# Design review: a nanobody against ribosomal protein bS6

The target was bS6 from Chloroflexota, a protein of the small ribosomal subunit. The site lay across its beta strands and adjoining loops, where hydrophobic and aromatic side chains mixed with charges of both signs.

Target sequence: MRKYELVFIARPDLEENALGEVIQKVSNWITENNGNIEKIDQWGKRKLAYPIRKQTEGHYVLMNLALPPAFVPELERNLRYLEQVMRFLITQQ

Starting nanobody (VHH, 115 residues): QLQLVESGGGLVQAGGSMRLSCAASRNIADYLMGWHRQAPGKQRELVAKIALDKTYYADSVKGRFTISRDNTKNTVYLQMNSLKVEDTAVYYCAALDLDEMKKYWGQGTQVTVSS

All structures and outcomes here were predicted computationally, and none was tested by experiment. Numbering runs sequentially along each chain and follows no antibody scheme. Each variant was made from the best design so far, called the baseline, and compared with it.

## 1. Y56D

The Y56D variant's predicted grip on the target was no tighter or looser than before. In CDR2, Tyr56 had only grazed target Asn64. Asp56 formed a salt bridge with target Lys39 but sat near target Asp41, so attraction and repulsion may have cancelled. The change was not kept.

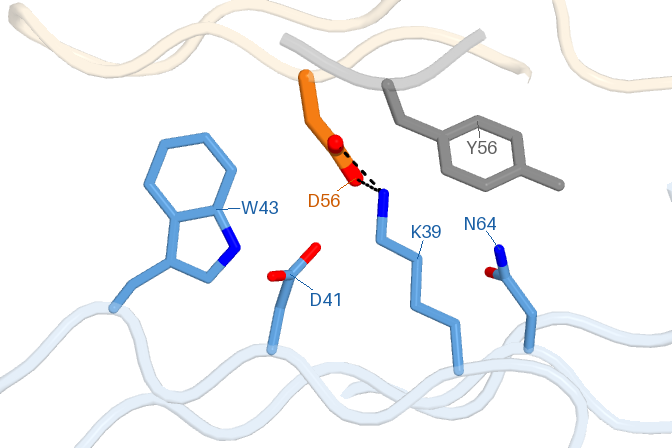
Y56D beside target Lys39, Asp41 and Asn64, with the old side chain gray, the new one orange and target residues blue. Each close-up shows one of several predicted models, with close polar atoms joined by dashes; the text goes by what most predictions agree on, which may be fewer bonds.

## 2. M101V

The modelled interface after M101V was plausibly less stable. In CDR3, Met101 had rested against target Arg87, Phe88 and Leu89. The variant could not be placed reliably, but the shorter, branched valine may have lacked the reach for that strand.

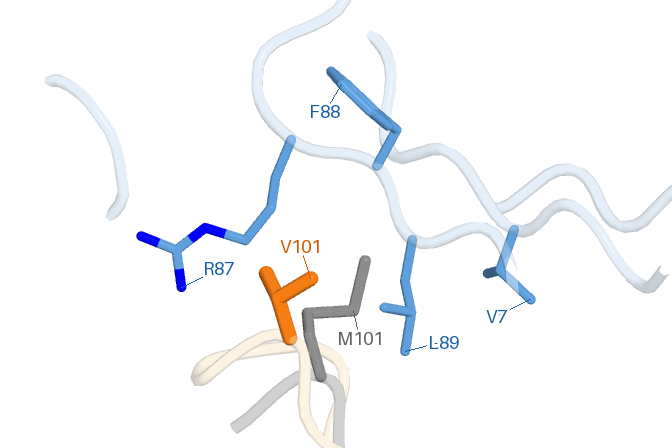
M101V with target Arg87, Phe88 and Leu89.

## 3. K103M

On a quick pass, K103M seemed to hurt predicted binding badly. Lys103 in CDR3 had paired with target Glu5 and touched target Thr91. No dependable binding arrangement emerged for methionine, which is similarly long but uncharged, suggesting that the salt bridge mattered.

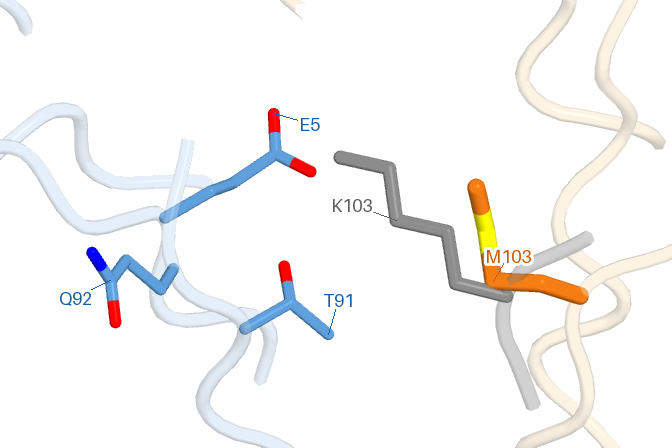
K103M with target Glu5, Thr91 and Gln92.

## 4. Y56F/L96Q/L98Y

Where Y56F/L96Q/L98Y was made, predicted affinity fell sharply. In CDR3, Leu98 had nestled against target Val7, Trp43 and Tyr60, while binder Tyr56 and Leu96 had made only glancing contact. The new complex was too uncertain to interpret. Extra bulk at 98 or polarity at 96 may have been responsible, but no change was isolated.

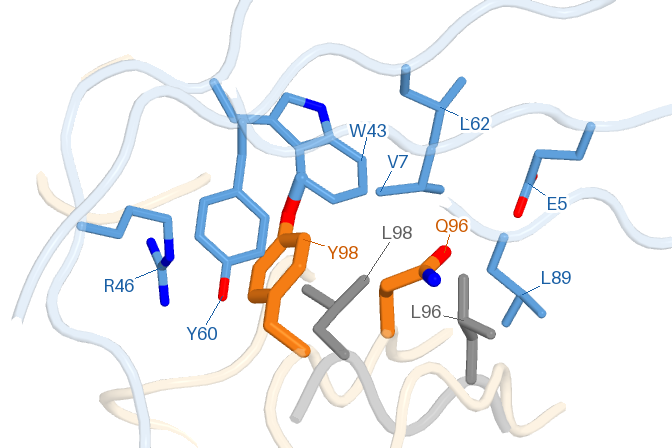
L98Y and L96Q with target Val7, Trp43, Tyr60 and Leu89.

## 5. K54R/Y56D/L96I

The K54R/Y56D/L96I variant's computed grip was tighter, and it became the baseline. In CDR2, Arg54 kept lysine's hydrogen bond to the target Gln42 backbone, adding a salt bridge with target Asp41 and contact with target Trp43. Binder Asp56 paired with target Lys39, while binder Ile96 only brushed the surface. Since Y56D alone had been neutral, arginine was a plausible contributor, though its share was unresolved.

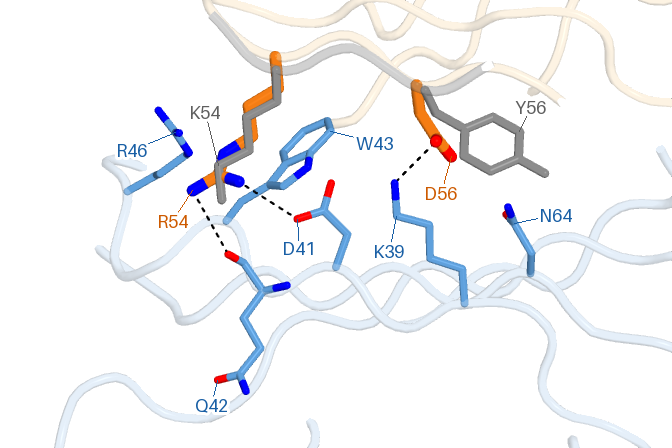
K54R and Y56D with target Lys39, Asp41, Gln42 and Trp43.

## 6. A51L/L98V

After A51L/L98V, the predicted interface was plausibly less stable. In CDR2, Leu51 touched target Trp43 as alanine had. Binder Val98 kept target Tyr60 but traded Trp43 for Val7 and Ile9, and framework contacts with target Gln93 disappeared. This variant alone could not show which change cost more.

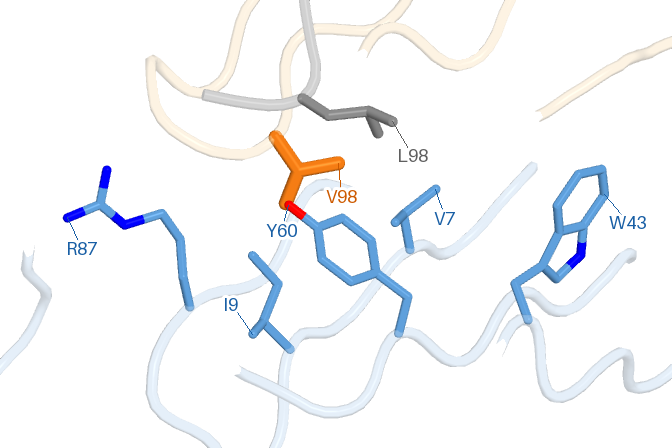
L98V with target Val7, Ile9, Trp43 and Tyr60.

## 7. L52D/D99M

At first look, L52D/D99M seemed to help predicted binding, and both changes were carried forward. In CDR2, Asp52 added a salt bridge to target Arg46, which leucine had merely touched. In CDR3, Met99 gave up aspartate's contacts with target Ala49 and lay against target Leu48, Tyr50 and Ile52, keeping its own backbone hydrogen bonds. Each side chain arguably suited its surroundings better: an acid beside a base, and a nonpolar chain against a hydrophobic loop.

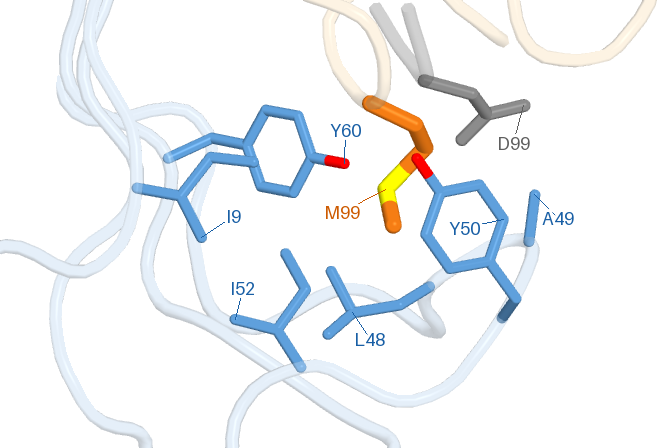
D99M with target Leu48, Ala49, Tyr50 and Ile52.

## 8. R54P/M99G

With R54P/M99G, expected affinity dropped steeply. Binder Pro54 made no lasting contact, whereas arginine had engaged target Asp41, Gln42 and Trp43. Binder Gly99 retained only a backbone hydrogen bond to target Arg87. New contacts elsewhere apparently could not replace the lost side chains, and both substitutions can also disturb loop shape.

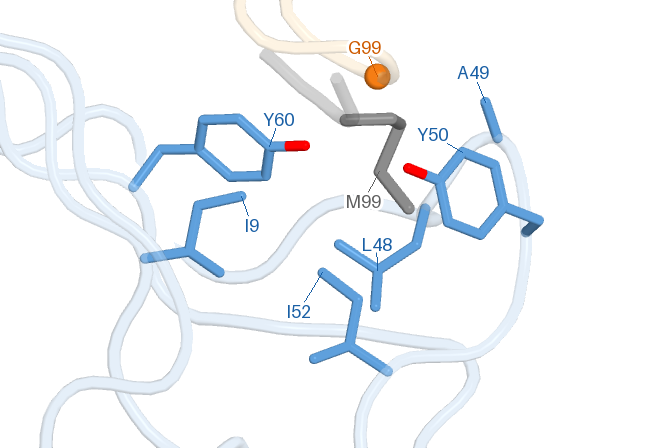
M99G with target Leu48, Tyr50 and Ile52.

## 9. A51V/R54I/M99D

The A51V/R54I/M99D variant's modelled grip was looser. Binder Val51 and Ile54 both stayed against target Trp43, but arginine's salt bridge and hydrogen bond were gone. Binder Asp99 returned to target Ala49, leaving Leu48, Tyr50 and Ile52 of that loop. The losses at 54 and 99 were likely causes, though inseparable here.

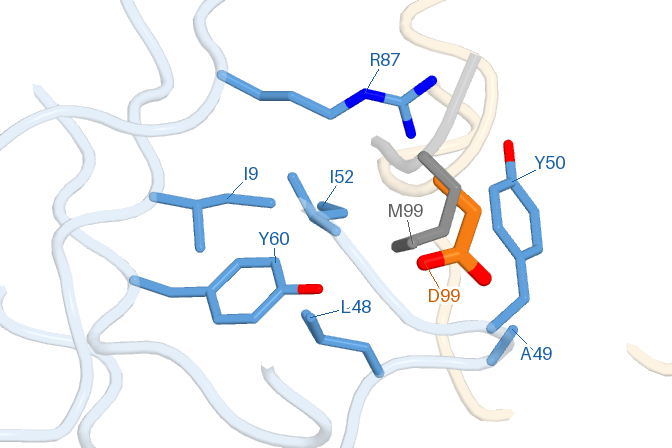
M99D with target Leu48, Ala49, Tyr50 and Ile52.

## 10. K49W

The computed interface after K49W was plausibly less stable. Lys49 in CDR2 had formed a salt bridge with target Glu5 and a hydrogen bond with target Asn64. Tryptophan lay against target Asp41, Trp43 and Leu62, but its larger surface apparently did not repay those polar bonds.

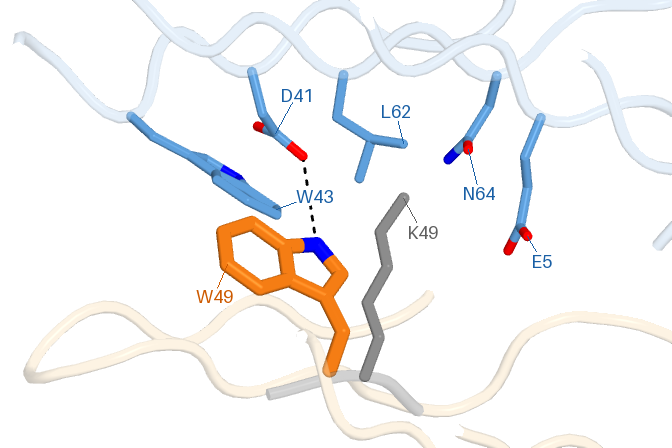
K49W with target Glu5, Asp41, Trp43, Leu62 and Asn64.

## 11. L32K/M101F

In brief, L32K/M101F seemed to hurt predicted binding severely. Leu32 in CDR1 had touched target Trp43 and Leu62, and binder Met101 had lain along target Arg87 to Leu89. The variant found no reliable placement. A charge on a hydrophobic surface, a rigid ring replacing a flexible chain, or both could have been the cause.

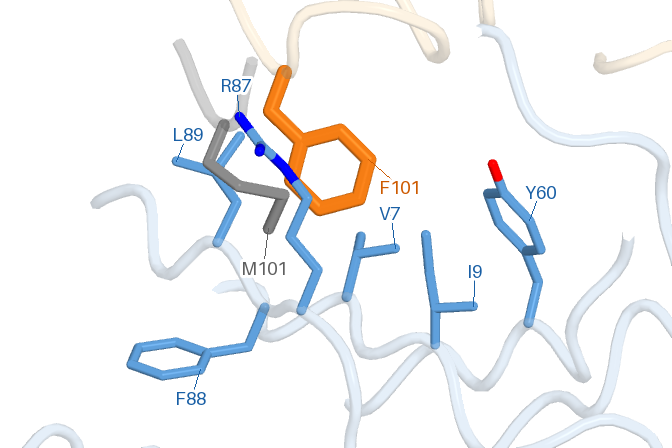
M101F with target Arg87, Phe88 and Leu89.

## 12. K49D

Where K49D was made, predicted affinity slipped. Binder Asp49 put a negative charge beside target Glu5, lysine's former partner, and lost the contacts with target Leu62 and Asn64. Together with K49W, this suggested a need for a long, positive side chain.

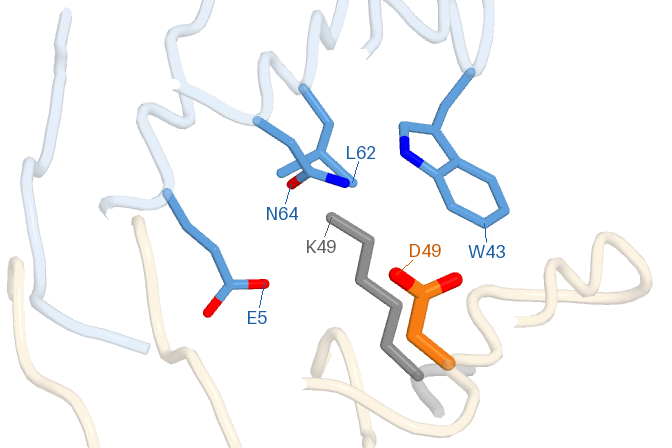
K49D with target Glu5, Leu62 and Asn64.

## 13. A51D/D52W

The A51D/D52W variant's predicted grip was looser than the baseline's. Binder Trp52 still touched target Arg46 but could not form aspartate's salt bridge. Binder Asp51 set a charge against target Trp43, where alanine had been. Either change might have explained the decline.

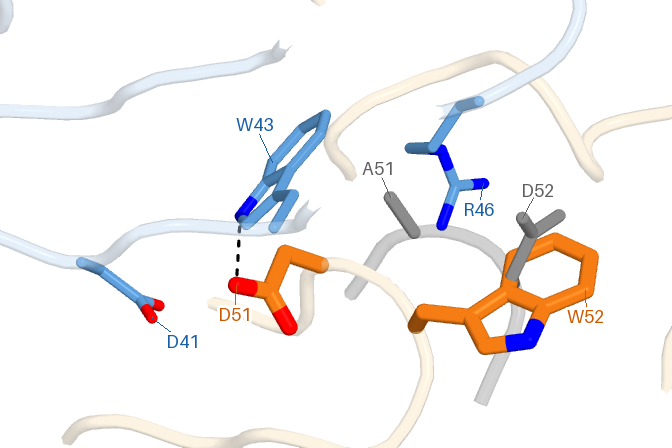
A51D and D52W with target Asp41, Trp43 and Arg46.

## 14. A51L

The modelled interface after A51L was plausibly more stable, making this the baseline. Binder Ala51 had reached only target Trp43, whereas leucine also reached target Arg46 and Tyr60, probably filling spare space. Binder Asp30 gained a salt bridge with target Arg46. In hindsight, the setback in variant 6 likely came from L98V or from the pairing.

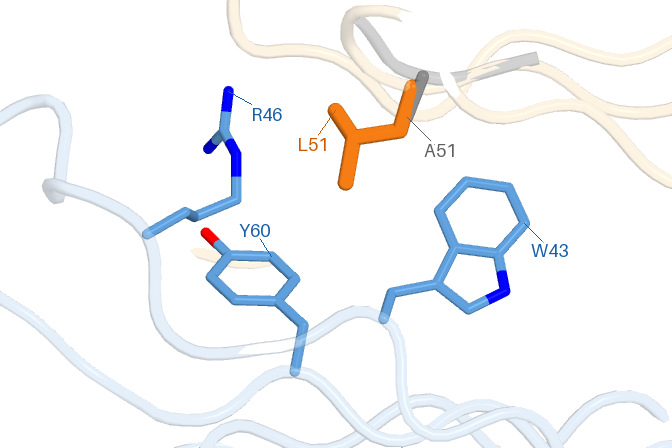
A51L with target Trp43, Arg46 and Tyr60.

## 15. D56K

On a quick pass, D56K seemed to hurt computed binding. Binder Lys56 touched target Asp41 and Trp43, but the salt bridge with target Lys39 vanished and none replaced it. Since gaining that bridge had been neutral in variant 1, accompanying losses at target Leu89, Gln92 and Gln93 may also have mattered.

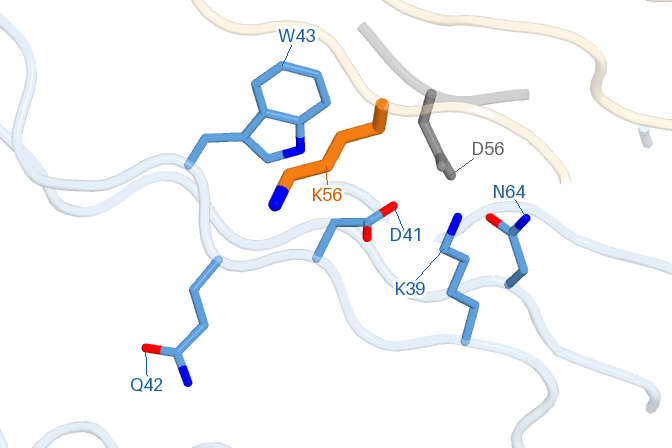
D56K with target Lys39, Asp41 and Trp43.

## 16. L32I

With L32I, predicted affinity climbed, and the change joined the baseline. Binder Leu32 had touched target Val7, Trp43 and Leu62. Isoleucine kept only Val7, which binder Ile96 now also met. These contacts did not readily explain the gain.

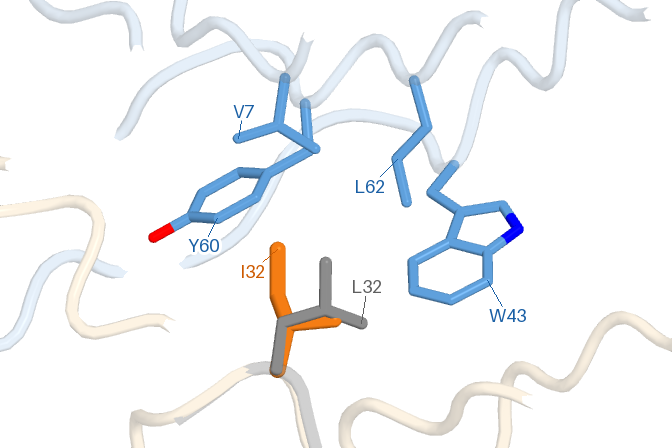
L32I with target Val7, Trp43 and Leu62.

## 17. R54S

The R54S variant's expected grip was looser. In this baseline, binder Arg54 had hydrogen-bonded to the backbone of target Trp43 and Lys45, despite the nearby positive charge of target Arg46. Serine merely touched Trp43, and binder Ala29 and Asp30 lost their bonds to target Arg46. Arginine's reach and hydrogen-bond donors probably outweighed the repulsion.

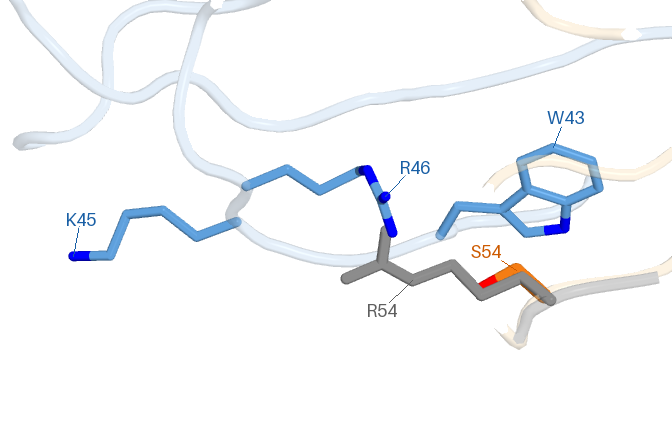
R54S with target Trp43, Lys45 and Arg46.

## 18. Y57G/I96L/E100D

After Y57G/I96L/E100D, the predicted interface was plausibly far less stable. Binder Gly57 skimmed target Lys39 as tyrosine had, Leu96 kept target Val7 and added Leu89, and Asp100 kept glutamate's hydrogen bond to target Tyr50. Binder Met101 lost target Phe88, but the contacts hardly explained so large a fall. Glycine may have loosened CDR2 itself.

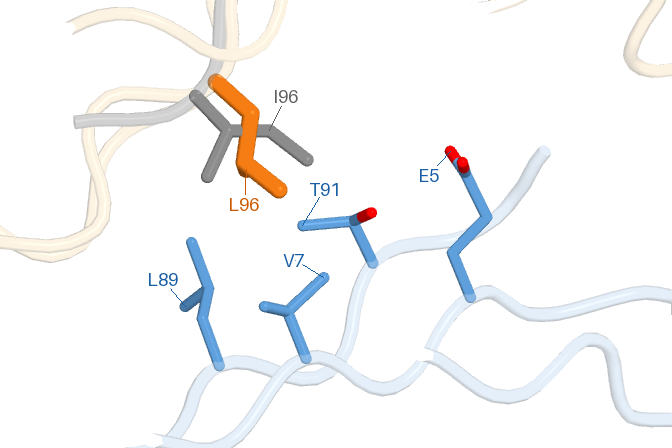
I96L with target Val7 and Leu89.

## 19. D30Y/L98Y

At first look, D30Y/L98Y seemed to hurt predicted binding greatly. In CDR1, Tyr30 touched target Leu48 and Ala49 but forfeited the salt bridge with target Arg46. Binder Tyr98 gained a hydrogen bond to target Tyr60 while losing target Val7, Phe8 and Phe88. As in variant 4, tyrosine may have fitted this hydrophobic patch poorly, although L98Y was never tried alone.

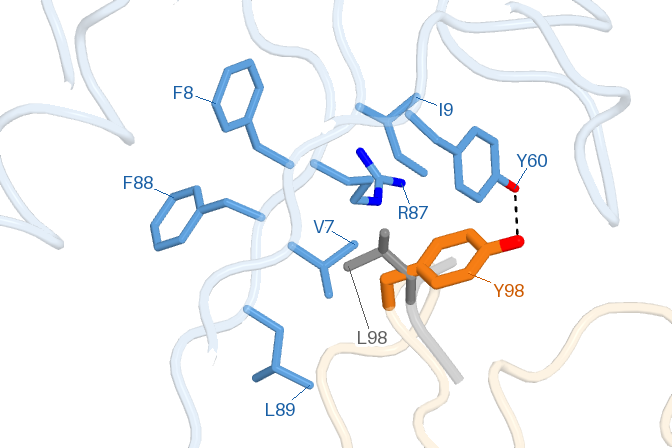
L98Y with target Val7, Phe8, Ile9, Tyr60 and Phe88.

## The final design

The best design was variant 16, which carried L32I/A51L/L52D/K54R/Y56D/L96I/D99M. It was predicted to bind far better than the starting nanobody, and its interface was modelled with confidence.

Final sequence: QLQLVESGGGLVQAGGSMRLSCAASRNIADYIMGWHRQAPGKQRELVAKILDDRTDYADSVKGRFTISRDNTKNTVYLQMNSLKVEDTAVYYCAAIDLMEMKKYWGQGTQVTVSS

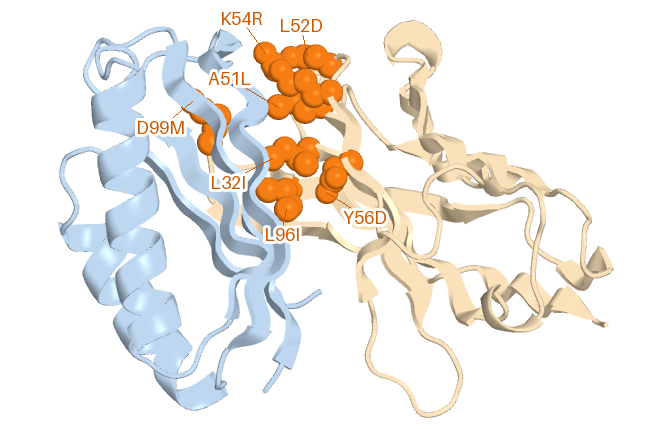
The final complex, with the target pale blue, the binder pale orange and side chains that differ from the start as orange spheres.

## What the target favored

On the hydrophobic surface, the predictions favored nonpolar, nonaromatic side chains of suitable reach. Binder Ile32 met target Val7, Leu51 met target Trp43 and Tyr60, and Leu98 occupied the patch around target Val7, Ile9 and Phe88. Flexible methionines suited binder position 99, against target Leu48, Tyr50 and Ile52, and position 101, against target Arg87 and Phe88.

Around that surface, they favored complementary charges: binder Lys49 and Lys103 at target Glu5, Asp30 and Asp52 at target Arg46, and, less decisively, Asp56 at target Lys39. Binder position 54 did best with arginine, a long hydrogen-bond donor able to reach the target backbone.

The predictions argued against removing either lysine's charge, reversing the charge at 56, or shortening Arg54 or Met101. With less certainty, because the changes came in groups, they also disfavored tyrosine or valine at 98, glycine at 57 or 99, and charged side chains at the hydrophobic positions 32, 51 and 99.